# Side-chain variants of a minibinder against a bacterial cupin protein

The starting design was a helical minibinder of 86 residues, set against strands and loops of a bacterial cupin type-2 domain-containing protein. Nothing was measured experimentally; all structures and binding effects were computed predictions.

Target sequence: MFYNVLKAKDIIDIDHEKFEHKRLLEKDNSSLTIIGLKKDEIIDTHTSESDAAVYVIDGEIELHFDAEKFKLDKGEILMFKKDKEHKVLALKDSKFFLIKI

Starting design: GEERERMVDEFVEALLSRELDVDEVRRAFERFMREFARRFGHPGVDDEWLRDFLEFVNYRGLARAARAGDREELRRVVERNARLVQ

The predicted pose of the binder on its target:
């Protein structure tokens, strides 16, 4: 994987699975993870121990926080603070990066 | 199946039957998910996959639901996690 040019959407596949993830980089409390989520599936309410960003590679997702919902499609990014409860809903088959710093 | 549903229900009842702090809930849920994944997980769920998956679990939310006696919410959260490893 290192020193290879990859198309991000091809790193994981969700043809047969509802939810896939792969840790691509990790150091201390920082990480880069690719996540795939089938249409209508949900990553239920959780928090991140680190500040985080979600960048949509393909598809469309919603992030639901206490007071606000954010809809993201391909090419959009949302940054949020650690310890904020949220869930992720896939409006379409979706792939996105999760960046924790 | 019936064994899967029974395993989920038994775990929910175990969490409701005693007052656990967040760390106790985390350890119990991790043990449950490891056994659940072993019995019902899809072929791609190995130890590393599961380790990383468990970072998406809201242990504080599980503990809150258990402490409140909210069986429906507790079961809903347990079930949603169980579905994602199948």
């Amino acid at each position: 994987m290192f020193y290879n040019v990859l198309k991000a959407k091809d790193i994981i596949d969700i043809d047969h699975e509802k939810f896939e993830h792969k840790r691509l980089l990790e150091k201390d409390n920082s990480s880069l993870t690719i996540i795939g989520l089938k249409k209508d599936e949900i990553i239920d309410t959780h928090t991140s121990e680190s500040d985080a960003a979600v960048y949509v590679i393909d598809g469309e997702i919603e992030l639901h926080f206490d007071a606000e919902k954010f809809k993201l499609d391909k090419g959009e990014i949302l940054m949020f603070k650690k310890d904020k409860e949220h869930k992720v809903l896939a409006l379409k088959d979706s792939k996105f990066f999760l960046i924790k710093i | 199946g019936e064994e899967r549903e029974r395993m989920v229900d038994e775990f929910v009842e175990a969490l409701l039957s005693r007052e656990l702090d967040v760390d106790e809930v985390r350890r119990a849920f991790e043990r449950f998910m490891r056994e659940f994944a072993r019995r019902f997980g899809h072929p791609g769920v190995d130890d590393e996959w599961l380790r990383d998956f468990l970072e998406f679990v809201n242990y504080r939310g599980l503990a809150r639901a258990a402490r409140a006696g909210d069986r429906e919410e507790l079961r809903r959260v347990v079930e949603r996690n169980a579905r994602l490893v199948q």

Helix 3 of the binder supplied much of the interface. Its Trp49, Phe53 and Phe56 gathered around target Phe19, while its Arg51 paired with target Glu26, and its Asp52 and Glu55 with target Arg23. In the following loop, binder Asn58 rested on target Thr45. Arg64 of helix 4 formed a salt bridge with target Glu85, and helix 5 lay against target Lys18, Phe19 and Asp44.

1. Predicted binding went up with V77I. Both valine and isoleucine at this helix 5 position only grazed target Asp44, so the contacts did not explain the gain. The mutation was carried forward.

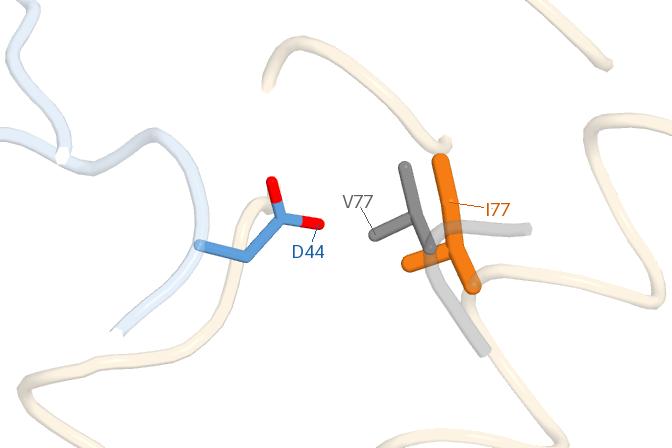
V77I is shown beside target Asp44, with the old side chain in gray, the new one in orange and the target residue in blue. Only one of the repeated predictions is pictured each time, with dashes for its possible hydrogen bonds; the description keeps to bonds found in a majority of the models.

2. For E55G, the prediction was essentially no change in binding. Glycine in helix 3 gave up the salt bridges to target Arg23 and Lys100 and only brushed target His46 and Thr47, while binder Asp52 stopped packing against Arg23. A new salt bridge between binder Arg60 and target Glu85 may have offset these losses. Glu55 was retained.

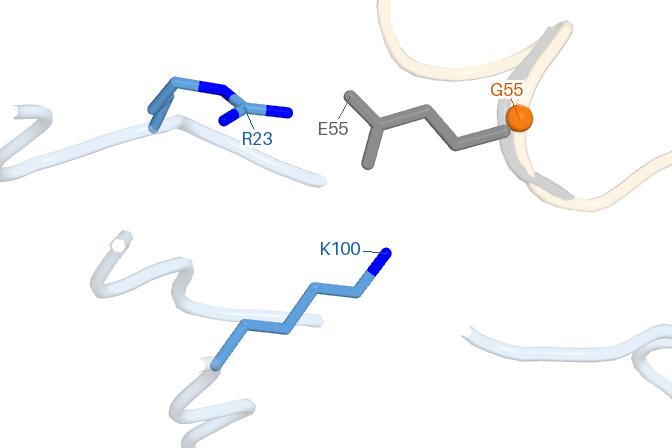
E55G is shown with target Arg23 and Lys100.

3. With N58D, computed binding came out far weaker than for the best design so far. The loop asparagine had rested on target Thr45, whereas the aspartate variant could not be placed reliably. The two side chains are nearly the same shape, so the likely cause was a negative charge near target Asp44 or the loss of the amide's hydrogen-bond donor. Asn58 stayed.

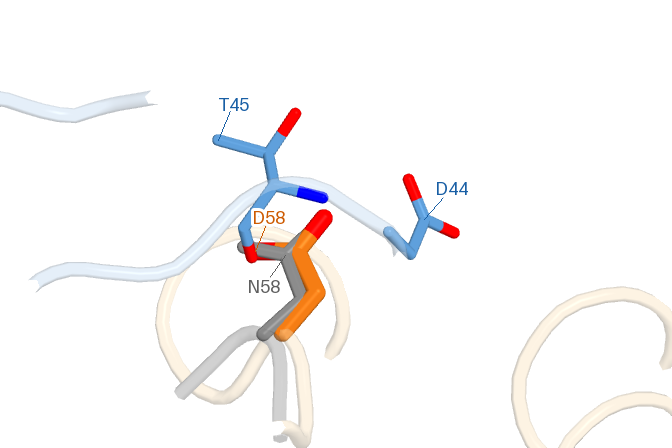
N58D is shown with target Asp44 and Thr45.

4. The R80Y variant looked, in the model, like a better binder than the best design so far. Arginine in helix 5 had leaned on target Asp44. Tyrosine packed against both Ile42 and Asp44 of the target and hydrogen-bonded to their backbone. A flat ring tipped with a hydroxyl probably suited this stretch, where a strand gives way to a loop. The mutation was kept.

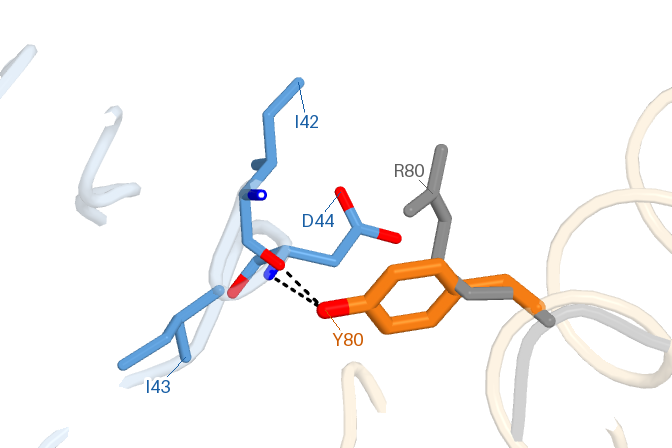
R80Y is shown with target Ile42, Ile43 and Asp44.

5. When N81H was applied, binding was predicted to weaken. Asn81 in helix 5 had made no lasting contact with the target, and histidine only just reached target Asp44. Binder Trp49 gained packing on target Phe19, but binder Tyr80 lost its hydrogen bond to the backbone of target Ile42, which suggested that the larger side chain disturbed its neighbor. The mutation was dropped.

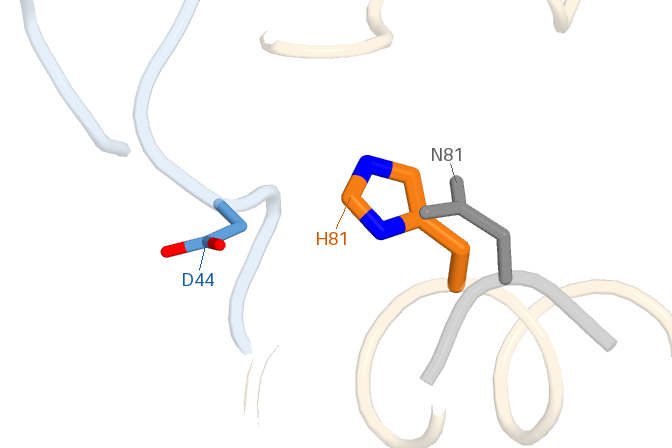
N81H is shown with target Asp44.

6. Set against the best design so far, the F56I variant had far weaker modelled binding. From helix 3, phenylalanine had reached a largely hydrophobic patch formed by target Phe19, Ile35, Ile43, His46 and Leu98. Isoleucine lost touch with Ile35 and Leu98, and added packing of binder Trp49 on target Phe19 did not compensate. The patch apparently needed the reach of the ring as well as its hydrophobicity, and Phe56 stayed.

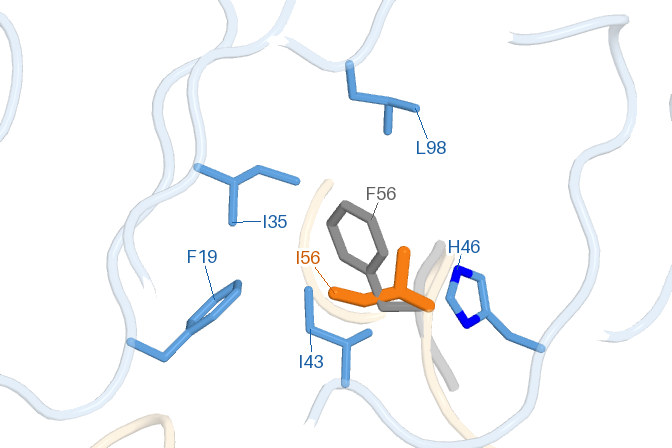
F56I is shown with target Phe19, Ile35, Ile43, His46 and Leu98.

7. Predicted binding went down sharply with W49L. The helix 3 tryptophan had packed against target His21 and hydrogen-bonded to it, whereas leucine scarcely met it. Elsewhere, binder His42 left target Glu17, while binder Phe56 and Arg60 gained contacts with target His21 and Asp83, respectively. Leucine lacks the broad face and NH group of the indole ring, which probably accounted for the loss. Trp49 was retained.

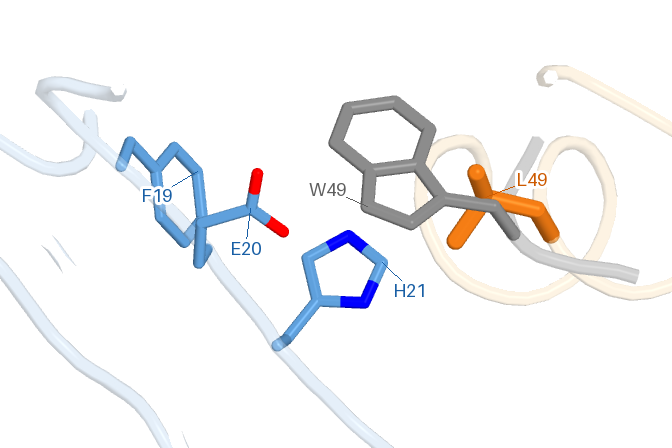
W49L is shown with target Phe19, Glu20 and His21.

8. For F53H, the prediction was enhanced binding. Phenylalanine in helix 3 had lain against target Phe19; histidine instead packed against target His21 and hydrogen-bonded to it. Binder Phe56 also reached His21, and binder Trp49 exchanged a hydrogen bond from its own backbone for one to the backbone of His21, although binder His42 lost target Glu17. A ring able to hydrogen-bond seemed to suit this partly polar strand. The mutation joined V77I and R80Y.

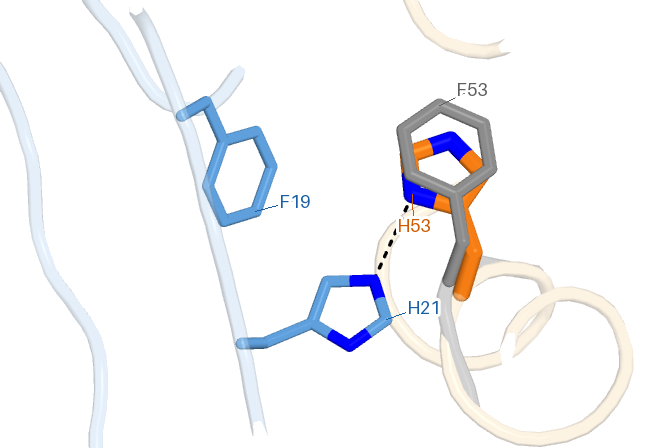
F53H is shown with target Phe19 and His21.

9. With N58A, computed binding came out far weaker than for the best design so far. By this step, binder Asn58 hydrogen-bonded to target Asp44 and packed against Asp44 and Thr45. The alanine variant had no dependable placement, plausibly because a methyl group could neither make that bond nor fill the space. It was set aside.

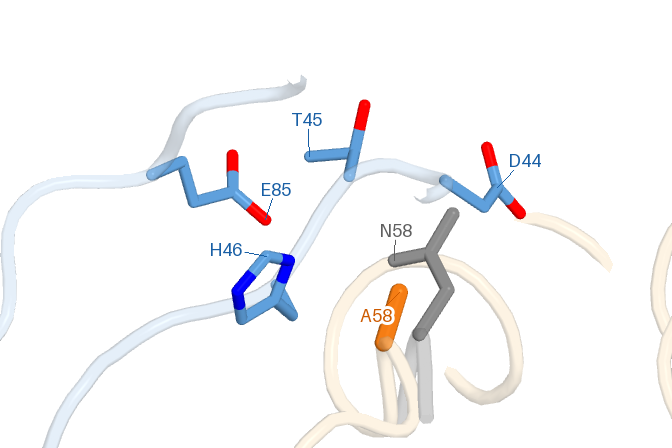
N58A is shown laid onto the earlier design's pose, with target Asp44, Thr45, His46 and Glu85.

10. The N58L variant looked, by prediction, like a much worse binder than the best design so far. Its position on the target was uncertain, so no new contacts could be assigned. Leucine is close to asparagine in size but cannot hydrogen-bond to target Asp44 through its side chain, which suggested that bulk alone was insufficient. Asn58 remained.

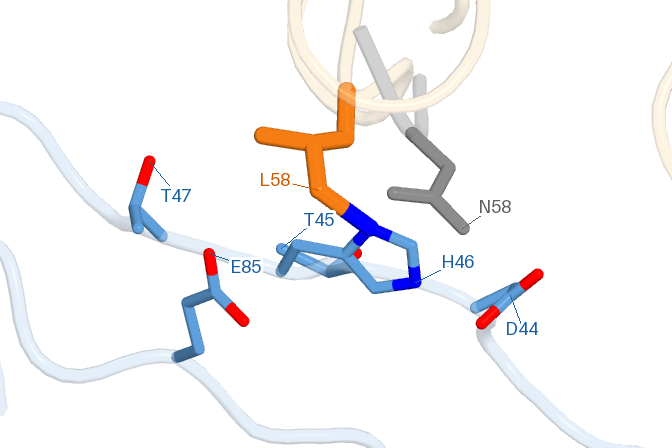
N58L is shown with target Asp44, Thr45, His46, Thr47 and Glu85.

11. When E55H was applied, binding was predicted to weaken greatly. The salt bridges to target Arg23 and Lys100 gave way to glancing contacts with these residues and with target His46 and Thr47. Binder Trp49 also lost its hydrogen bond to the backbone of target His21, and binder His53 its packing there. Since glycine had been tolerated, lost charge alone seemed an unlikely cause; a bulky replacement may have unsettled helix 3. Glu55 stayed.

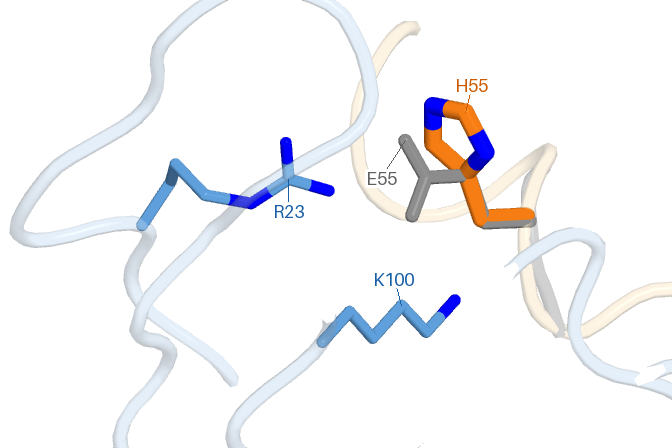
E55H is shown with target Arg23 and Lys100.

12. Set against the best design so far, the W49N variant had far weaker modelled binding. Tryptophan had hydrogen-bonded to target Glu20 and the backbone of His21 while packing against His21, and with asparagine no trustworthy arrangement emerged. An amide can donate hydrogen bonds, but this one was probably too small to stand in for the indole. The mutation was not kept.

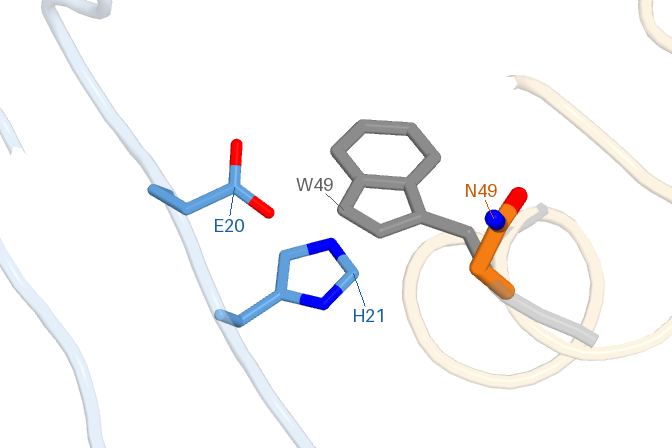
W49N is shown laid onto the earlier design's pose, with target Glu20 and His21.

13. Predicted binding fell steeply with E55L. Like histidine, leucine lost the salt bridges and only skimmed target Arg23, His46, Thr47 and Lys100, and the same contacts of binder Trp49 and His53 with target His21 disappeared. This supported the inference that bulk without a negative charge fitted poorly beside these basic residues. Glu55 was again retained.

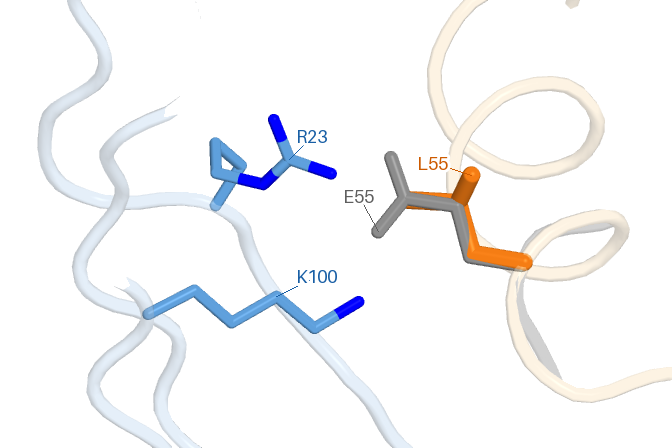
E55L is shown with target Arg23 and Lys100.

14. For N58Y, the prediction was greatly reduced binding. Tyrosine kept the contact with target Thr45 but left Asp44, instead packing against and hydrogen-bonding to target Glu85. Binder Arg60 lost its packing on Glu85, and binder Trp49 its bond to the backbone of target His21. A new salt bridge from binder Arg26 to target Glu49 apparently could not make up for these losses, and the mutation was dropped.

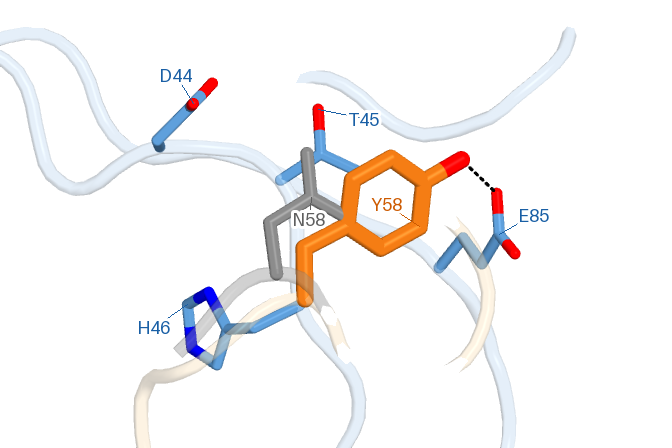
N58Y is shown with target Asp44, Thr45, His46 and Glu85.

15. With V57N, computed binding came out far weaker than for the best design so far. The loop valine had only lightly touched target Thr45 and His46, yet the variant could not be positioned with confidence. Such faint contacts did not explain the loss, though valine may have helped shape the loop that presents binder Asn58. Val57 stayed.

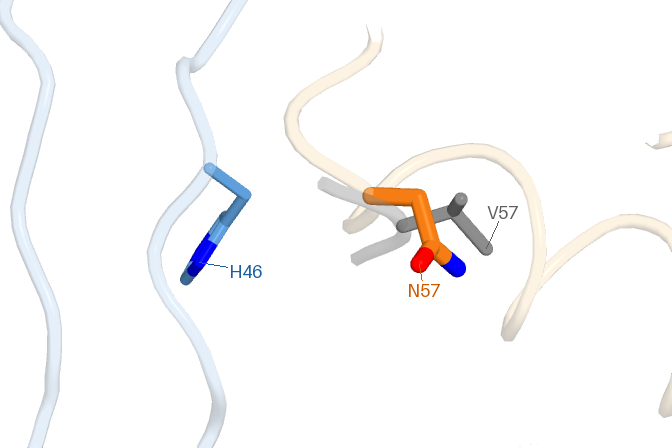
V57N is shown laid onto the earlier design's pose, with target His46.

16. The W49I variant looked, in the model, like a much worse binder than the best design so far. Isoleucine hardly reached target His21 and lost tryptophan's hydrogen bonds to Glu20 and His21, while binder His53 also lost its bond to His21. New links from binder Arg26 and Arg60 to target Glu49 and Asp83, respectively, did not compensate, nor did relief of like-charge pairings near target Glu26. A smaller aliphatic side chain again seemed a poor substitute, and Trp49 was retained.

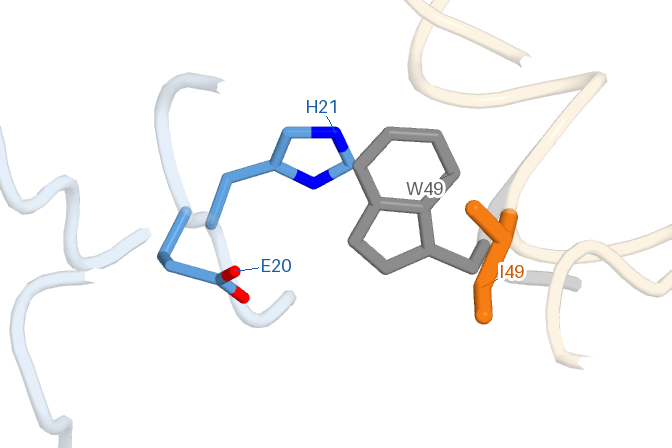
W49I is shown with target Glu20 and His21.

The best design overall was that of step 8, combining V77I, R80Y and F53H. It was predicted to bind far better than the starting design, with a confidently modelled interface.

Final design: GEERERMVDEFVEALLSRELDVDEVRRAFERFMREFARRFGHPGVDDEWLRDHLEFVNYRGLARAARAGDREELRRIVEYNARLVQ

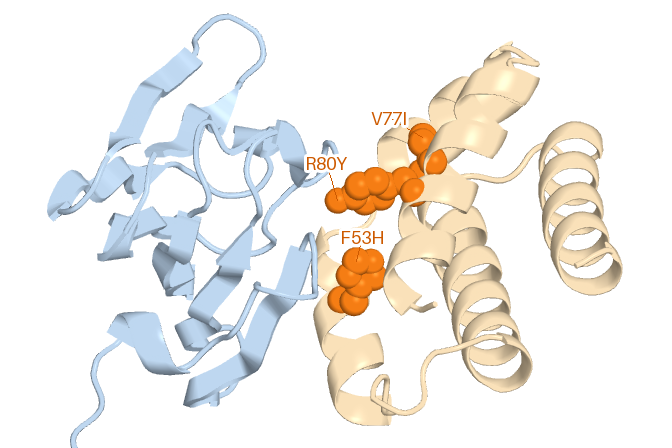
The whole final complex is shown with the target in pale blue, the binder in pale orange and the side chains that differ from the start as orange spheres.

Against this target, the predictions favored a binder with tryptophan at 49 to pack and hydrogen-bond along target Glu20 and His21, phenylalanine at 56 to reach target Ile35 and Leu98, and asparagine at 58 to engage target Asp44 and Thr45, with valine beside it at 57. They also favored rings that both pack and hydrogen-bond: histidine at 53 for target His21, and tyrosine at 80 for the backbone of target Ile42 and Asp44. Isoleucine at 77 helped for no evident reason. Glutamate at 55 complemented target Arg23 and Lys100, although glycine was tolerated. The predictions argued against smaller, nonaromatic side chains at binder positions 49 and 56, bulky uncharged ones at 55, asparagine at 57, histidine at 81, and every replacement tried for Asn58.